# Reshaping a Small Binder for Alkyl Hydroperoxide Reductase E

## The starting design

The target was alkyl hydroperoxide reductase E from Actinomycetota, possibly a single domain of it. Enzymes of this family break down peroxides.

Target sequence: MTSPEIAVTGPVPVGSVAPDFDLRDQNNRRVSLSALREKSDVLVVFFPLAFTGTCEGELGHIRDNLPRFADDTLTTVAVSVGPPPTHKVWSSAQGYLFPILSDFWPHGDVARSFGVLDEQRGYANRGTFLVGRDGLIRYAAMVGPGEGRTEETWTAALATRG

The binder was a minibinder of 76 residues.

Starting binder sequence: GVFDEDDVDEEFLAVLREKRELFAGHDTDDMTEDEAEEQGEHARRLYRRGFIPREEYKLRFAFYYYAYLRARARRQ

Modelled complex:
Amino acid sequence: MTSPEIAVTGPVPVGSVAPDFDLRDQNNRRVSLSALREKSDVLVVFFPLAFTGTCEGELGHIRDNLPRFADDTLTTVAVSVGPPPTHKVWSSAQGYLFPILSDFWPHGDVARSFGVLDEQRGYANRGTFLVGRDGLIRYAAMVGPGEGRTEETWTAALATRG
Amino acid sequence: GVFDEDDVDEEFLAVLREKRELFAGHDTDDMTEDEAEEQGEHARRLYRRGFIPREEYKLRFAFYYYAYLRARARRQ
Repeated sequence: MTSPEIAVTGPVPVGSVAPDFDLRDQNNRRVSLSALREKSDVLVVFFPLAFTGTCEGELGHIRDNLPRFADDTLTTVAVSVGPPPTHKVWSSAQGYLFPILSDFWPHGDVARSFGVLDEQRGYANRGTFLVGRDGLIRYAAMVGPGEGRTEETWTAALATRG
Repeated sequence: GVFDEDDVDEEFLAVLREKRELFAGHDTDDMTEDEAEEQGEHARRLYRRGFIPREEYKLRFAFYYYAYLRARARRQ
């Protein structure tokens, strides 16, 4: 585990222990990585901001292909600095049924621990992580907020499932 | 700060009144007054820089104002 004084300048690497989190989803339910990974691999999808076109495209892909992203052995969660009411209004409008977690306080702390927080702008880059049930990162990638994740990204991440 | 009573526009107060039940259902209990103000300022900065639409800004700002008021109430 890195010291709190060490700046993390890129996504935490494959093979490392995934940082834990315990965040509220859009329905104010607590969702922790450690609890999720007891029962499934976990795809963790960081995104910059609700109500933006690129984020809506990406989460719309998850919505429209939900069986690819959620089954008995895989859970997908999205994570952003927006507070839970923002995620509730947005997910209701867009029809997102998977959890959208609020990394709003401490501000961006989970994104920072995964190495994906844009410190200047105060929101996450588009980090994608597959976490195994053993708690180890099996896939890690990051693209900037103005770039969308590609089909290759989703395929590569999901190919690392156990 | 951004939540000085003279500086909080009616527009945001209207959102707070409309969304009070939604806001009350969410956990803000560990935010201090200063922390809520920092989040309100961050939301305003995102909006002024064009990163979020106005409706998103209003929702975030009103929610953090709600958190601020709760923190003040706990201080008393």

The structures and the effects on binding described here all come from computer prediction; they are plausible estimates, and nothing was measured.

In the modelled complex, three binder helices and their connecting loops lay against the target. At the end of helix 1, binder L22 and F23 packed on target P85, and L22 also reached K88. In the loop that follows, binder H26 touched target N28, P84 and P85, D27 formed a salt bridge with R24, and M31 lay on W105. The backbone of binder G25 hydrogen-bonded to N28.

Helix 2 faced another stretch of the target. Binder E35 and Q39 met W105, Q39 also hydrogen-bonded to H107 and to the backbone of F104, and H42 bonded to the backbone of R121 and G122. Beyond the next loop, helix 3 placed binder E56 by target F51 and T86, R60 on P83, and F63 and Y64 around P83 and F104. This design was the first running best.

## 1. H26→F + M31→L

Both replacements were in the loop after helix 1: H26→F and M31→L. Together they were expected to help, and predicted binding was stronger. The histidine had packed on target N28, P84 and P85. The phenylalanine kept those contacts and added Q26, N27 and K88, while L31 stayed on W105 as the methionine had. The larger nonpolar contact at position 26 may have contributed, but the pair was tried together, so neither change can claim the gain. Both were carried forward into the new running best.

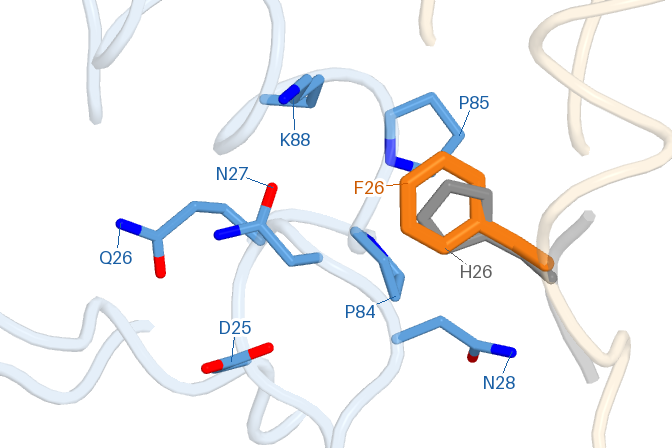
H26→F beside target residues D25, Q26, N27, N28, P84, P85 and K88, with the old side chain in gray, the new one in orange and the target's residues in blue. Dashes in these pictures mark polar contacts in a single prediction; a bond that most other predictions lack is treated as absent in the text.

## 2. L31→V

This step changed only the loop residue that faces target W105, with the replacement L31→V. Predicted affinity fell, and the running best kept its leucine. Both side chains packed on W105, so the listed contact was the same before and after. Valine is smaller than leucine, and a likely reason is that it offered the tryptophan less nonpolar surface.

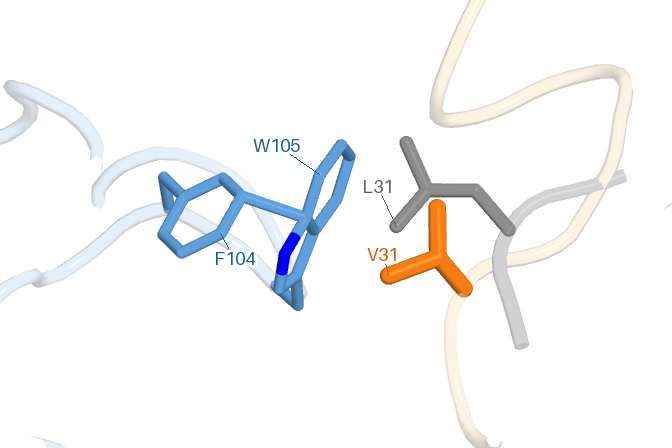
L31→V beside target residues F104 and W105.

## 3. L31→D + Q39→M

One replacement was in the loop and the other on helix 2: L31→D and Q39→M. Predicted binding was much weaker, and the running best was unchanged. In the running best, L31 packed on target W105, while Q39 packed on H107, hydrogen-bonded to it and also bonded to the backbone of F104. The variant's placement was too uncertain for new contacts to be read. Aspartate puts a charge where a nonpolar side chain had been, and methionine cannot form glutamine's side-chain hydrogen bonds, so either change could plausibly have hurt. The step does not separate them.

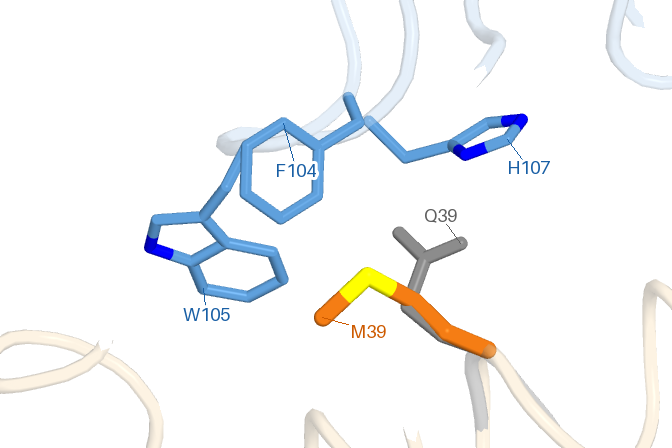
Q39→M beside target residues F104, W105 and H107, with the variant laid onto the earlier design's pose.

## 4. I52→V + F63→L

Here the replacements were I52→V, in the loop before helix 3, and F63→L, on helix 3 itself. The pair was expected to hurt badly, so neither was kept. On paper, little changed at the two sites: position 52 still packed on target L49, and position 63 still packed on P83 and P85. Elsewhere, binder H42 lost its hydrogen bond to the backbone of G122, and E56 lost its bond to T86. The loss of an aromatic ring against the prolines may have mattered, but this pair alone cannot show which replacement did the damage.

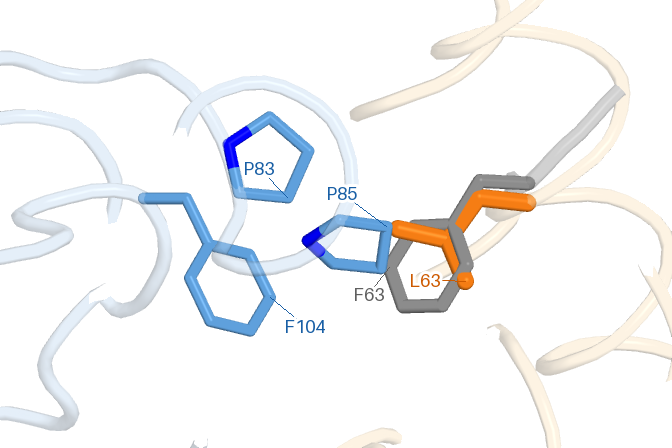
F63→L beside target residues P83, P85 and F104.

## 5. R60→V + Y64→W

These two helix 3 positions lie one turn apart, and the replacements were R60→V and Y64→W. Predicted affinity was far lower, and the running best stood. V60 remained on target P83, as the arginine had been. Tyrosine 64 had packed on P83 and F104, whereas the tryptophan only grazed P84 and F104. The binder also lost F26's contact with Q26, D27's salt bridge with R24, and Q39's hydrogen bond to the backbone of F104. The bulkier tryptophan probably fitted this spot less well, though the share owed to R60→V remains unknown.

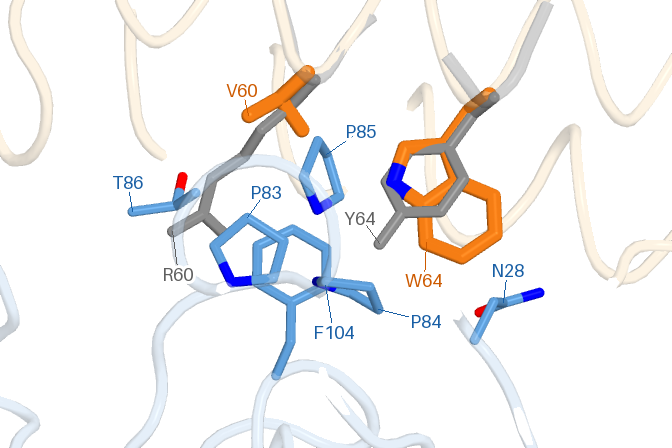
R60→V and Y64→W beside target residues N28, P83, P84, P85, T86 and F104, with the old binder laid onto the new pose.

## 6. E56→K

A single replacement on helix 3, E56→K, exchanged a negative side chain for a positive one. Predicted binding became much weaker, and E56 stayed in the running best. The glutamate had packed on target F51 and T86 and hydrogen-bonded to T86. With lysine, the model did not settle on a dependable arrangement, so no replacement contacts can be described. The reversed charge is a reasonable suspect, as this was the only change made.

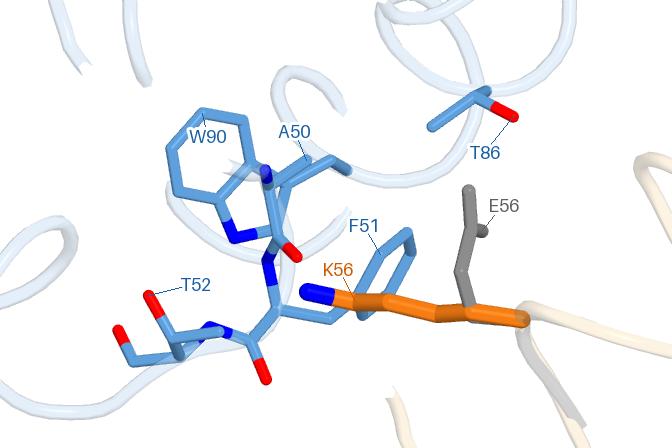
E56→K beside target residues A50, F51, T52, T86 and W90, with the variant laid onto the earlier design's pose.

## 7. F26→Q + L31→F

Both replacements fell in the loop after helix 1: F26→Q and L31→F. Predicted affinity dropped sharply, and the running best did not change. F26 had spanned target Q26, N27, N28, P84, P85 and K88; glutamine kept only N28 and P85. At position 31, phenylalanine held W105 and added F104. Binder E55 also gained a contact with target F51, while the hydrogen bonds from H42 to the backbone of G122 and from E56 to T86 disappeared. Losing nonpolar surface at position 26 may explain part of the drop, but L31→F cannot be cleared of blame.

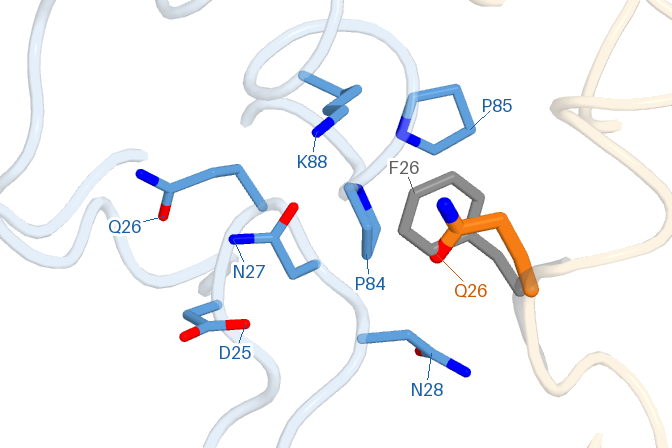
F26→Q beside target residues D25, Q26, N27, N28, P84, P85 and K88.

## 8. E56→D + R60→H

This step combined two helix 3 replacements, E56→D and R60→H. Together they were expected to hurt severely, and the running best kept both original residues. Before the change, E56 packed on target F51 and T86 and hydrogen-bonded to T86, while R60 packed on P83. Afterward, the predicted position of the binder was too unsure to interpret. Aspartate keeps glutamate's charge but is shorter, so it may not have reached as well. The effect of histidine at position 60 cannot be told apart from it.

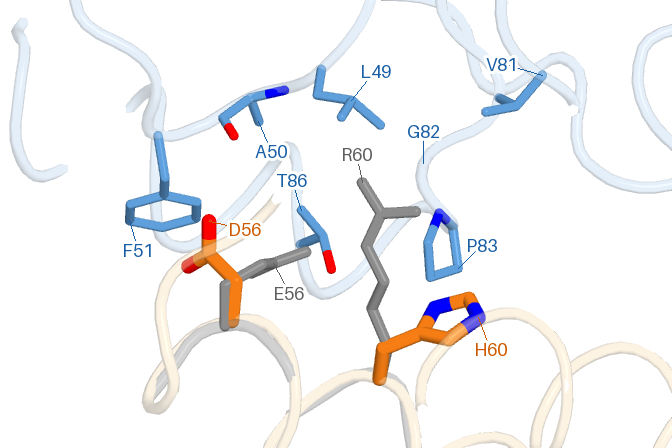
R60→H and E56→D beside target residues L49, A50, F51, V81, G82, P83 and T86, with the variant laid onto the earlier design's pose.

## 9. G25→D

The replacement G25→D put a charged side chain at the end of helix 1, where glycine has none. Predicted binding was far weaker, so the glycine remained. The backbone hydrogen bond from position 25 to target N28 survived, and the new side chain added no listed contact. Nearby, however, binder D27 lost its salt bridge with target R24. A second negative charge so close to D27 may have disturbed that pairing.

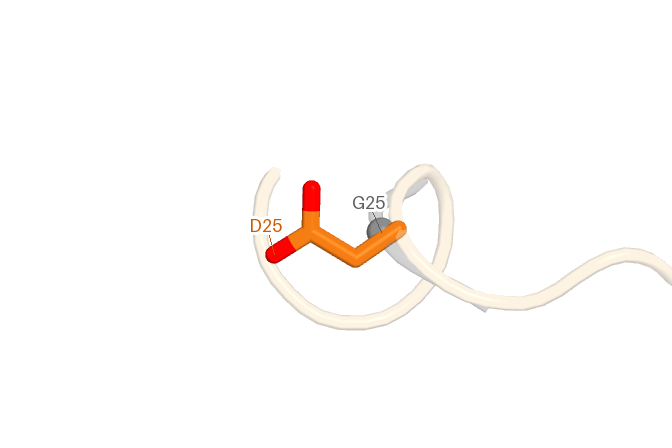
G25→D, with no target residue close enough to be drawn.

## 10. H42→N

On helix 2, the replacement was H42→N, one polar side chain for another. Predicted affinity fell, and the running best kept its histidine. H42 had packed on target H107 and G122 and hydrogen-bonded to the backbone of R121 and G122. The asparagine made only a marginal contact with H107, and those bonds were gone. Asparagine is smaller and has no ring, which probably left it unable to cover the same ground.

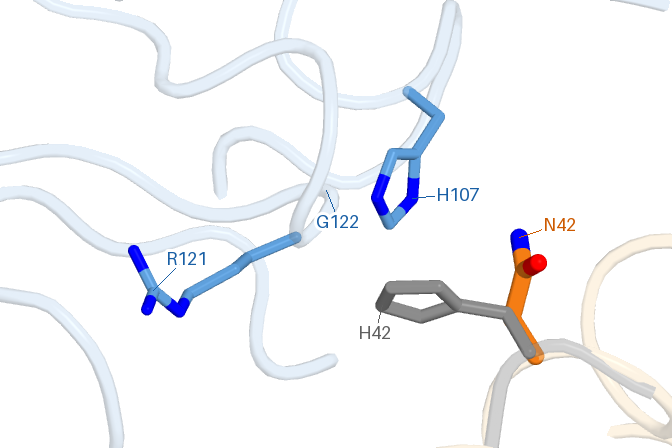
H42→N beside target residues H107, R121 and G122.

## 11. R60→Y

The helix 3 replacement R60→Y exchanged a positive side chain for an aromatic one. It was expected to hurt a great deal and was not kept. The arginine had touched only target P83, whereas tyrosine packed on G82, P83 and T86. Binder E56 lost its packing on T86. By count of neighbors the tyrosine looked better placed, so the contacts do not really explain the result.

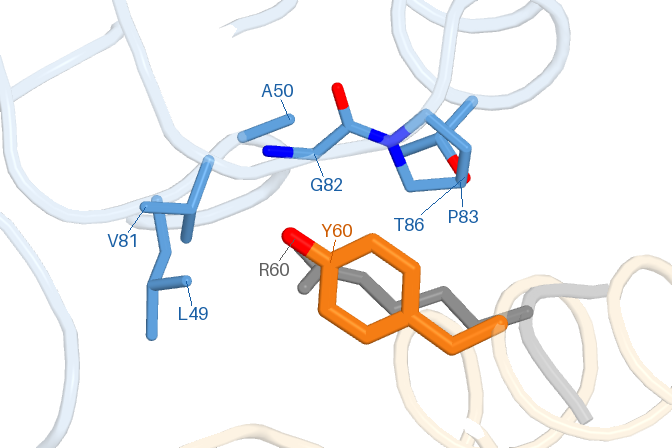
R60→Y beside target residues L49, A50, V81, G82, P83 and T86.

## 12. D27→M + Q39→H

The two replacements were D27→M, in the loop after helix 1, and Q39→H, on helix 2. Predicted binding weakened greatly, and the running best was left alone. D27 had formed a salt bridge with target R24, and Q39 had bonded to H107 and to the backbone of F104. No trustworthy arrangement emerged for the variant. Methionine carries no charge and so cannot form that salt bridge, which offers one likely reason. How much Q39→H added is unknown.

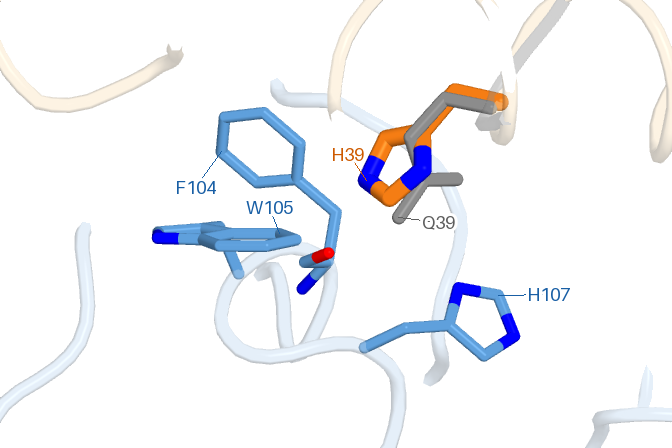
Q39→H beside target residues F104, W105 and H107, with the variant laid onto the earlier design's pose.

## 13. L22→Y + L31→V

L22→Y, on helix 1, was joined here by L31→V in the loop. Predicted affinity was much lower, and neither was kept. L22 had packed on target P85 and K88, and L31 on W105; the new complex was not predicted firmly enough to show what took their place. L31→V alone, tried in step 2 on the same running best, brought a smaller fall. That points to extra harm from L22→Y, perhaps because tyrosine is bulkier and more polar than leucine.

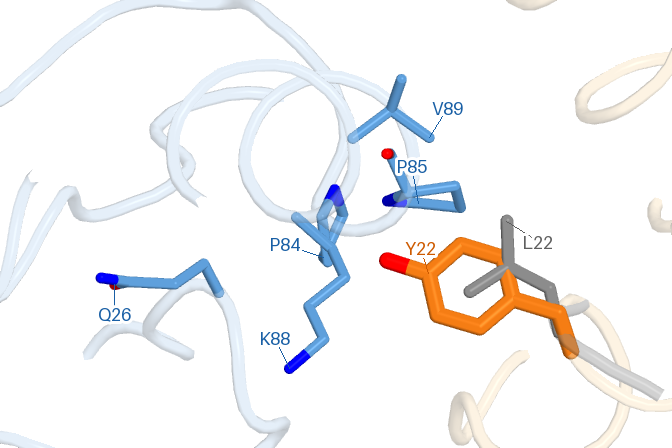
L22→Y beside target residues Q26, P84, P85, K88 and V89, with the variant laid onto the earlier design's pose.

## 14. R60→D

This single helix 3 replacement, R60→D, turned a positive side chain into a negative one. Predicted binding was stronger, and D60 was carried forward into a new running best alongside F26 and L31. The aspartate kept the contact with target P83 and gained a hydrogen bond to T86. Binder L59 also came to pack on T86. In exchange, E56 lost its own hydrogen bond to T86, and H42 lost its bond to the backbone of R121. The new polar contact beside P83 is the likeliest source of the gain.

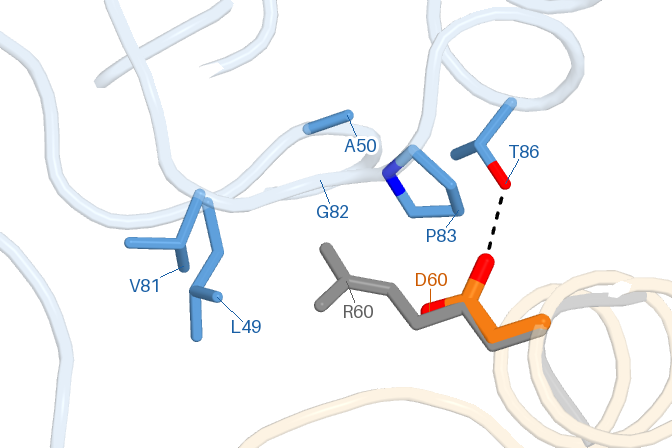
R60→D beside target residues L49, A50, V81, G82, P83 and T86.

## 15. F26→A

F26→A trimmed the loop's aromatic side chain to a single methyl group. Predicted affinity was lower, and the running best retained F26. The phenylalanine had reached target Q26, N27, N28, P84, P85 and K88, while alanine touched only the two prolines. Binder F51 also lost its contact with target Y123. With no other replacement involved, the lost nonpolar surface at position 26 is a natural explanation.

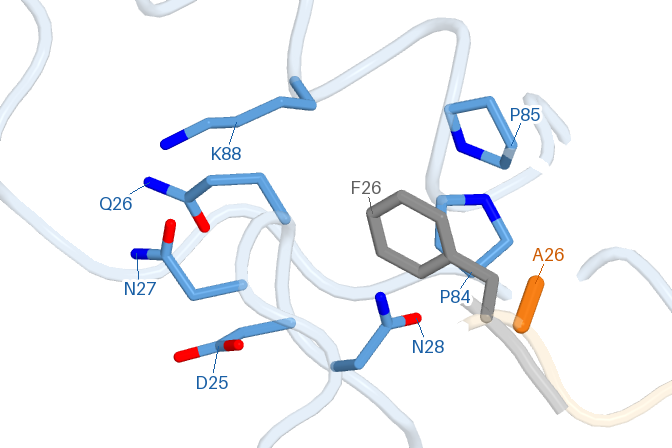
F26→A beside target residues D25, Q26, N27, N28, P84, P85 and K88.

## 16. L31→T

The replacement L31→T put a smaller, more polar side chain opposite target W105. It was expected to hurt, and leucine stayed in the running best. L31 had packed on the tryptophan, but the threonine held no lasting contact with the target. Binder E35 gained a hydrogen bond to W105, while binder P53 lost its contact with target F51. Threonine's weaker nonpolar character probably suited the tryptophan less, and the new bond from E35 did not make up for it.

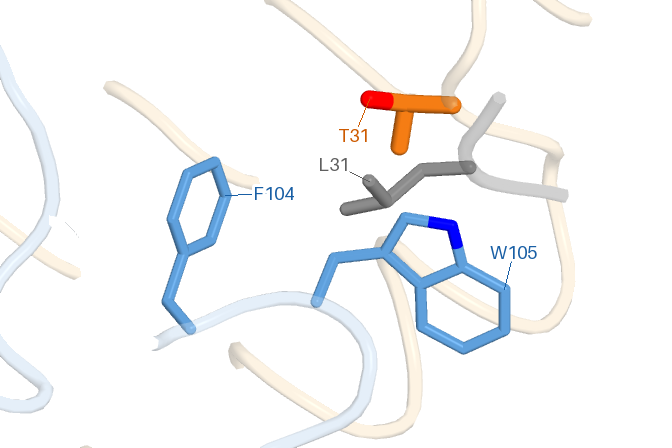
L31→T beside target residues F104 and W105.

## 17. F63→I

On helix 3, F63→I replaced an aromatic side chain with a branched nonpolar one. Predicted binding was much weaker, and F63 was retained. Both residues packed on target P83 and P85, so the contacts alone do not account for so large a fall. What isoleucine lacks is the flat aromatic ring, and that may be what the prolines favored.

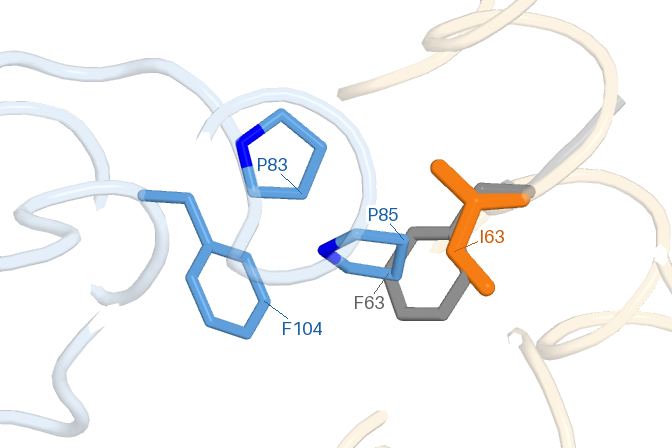
F63→I beside target residues P83, P85 and F104.

## 18. D60→K

D60→K returned a positive charge to this helix 3 position. Predicted affinity fell steeply, and the running best kept its aspartate. Lysine still packed on target P83 but lost the hydrogen bond to T86. Binder E35 gained a hydrogen bond to W105, which evidently did not compensate. The missing bond to T86, the reversed charge, or both could lie behind the fall.

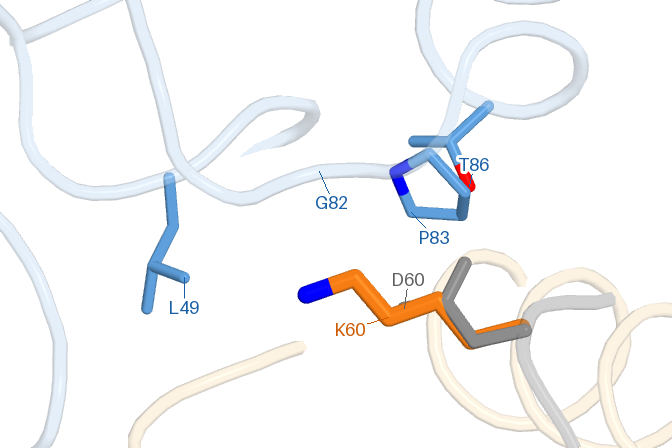
D60→K beside target residues L49, G82, P83 and T86.

## The final design

The overall best was the running best from step 14, which differs from the starting design by H26→F, M31→L and R60→D. Its predicted binding was far stronger than that of the starting design, and its modelled interface was confident.

Final binder sequence: GVFDEDDVDEEFLAVLREKRELFAGFDTDDLTEDEAEEQGEHARRLYRRGFIPREEYKLDFAFYYYAYLRARARRQ

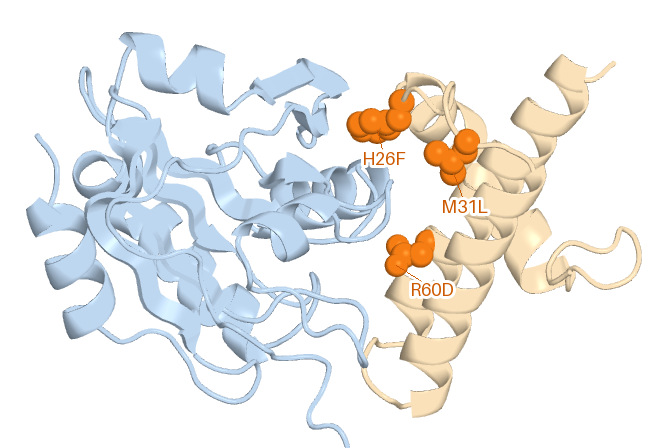
The whole final complex, with the target in pale blue, the binder in pale orange and the side chains that differ from the start shown as orange spheres.

## What this target wants from a binder

The predictions favor a large nonpolar side chain at binder position 26, where phenylalanine spans target N28, P84, P85 and K88. Alanine there was predicted to be weaker, and glutamine did badly in a pair. Position 31, facing target W105, favors leucine. Valine and threonine each lowered predicted affinity on their own, while aspartate and phenylalanine were tried only in pairs that fared much worse.

On helix 3, position 63 favors an aromatic ring against target P83 and P85. Isoleucine alone was much weaker, and leucine failed within a pair. Position 60 favors aspartate, which touches P83 and hydrogen-bonds to T86. Lysine and tyrosine were each far worse there, and tyrosine shows that touching more residues need not mean tighter predicted binding. Position 56 favors glutamate over lysine; aspartate is doubtful, having been tested only alongside another change. Tyrosine at position 64, by P83 and F104, is best kept, although tryptophan was never tested alone.

Along helix 2, histidine at position 42 is favored for its reach to target H107 and G122. Glutamine at 39 bonds to H107 and to the backbone of F104, and both pairs that replaced it did much worse, though neither isolates its role. Near helix 1, glycine at 25 is clearly favored over aspartate. Leucine at 22 and the D27 salt bridge with target R24 also look worth keeping, on less direct evidence.

In short, the predictions favor nonpolar bulk against the target's prolines and W105, and well-placed polar or acidic groups near T86, R24 and H107. They warn against shrinking the nonpolar contacts at 26 and 31, placing a positive charge at 56 or 60, or adding a charged side chain at 25.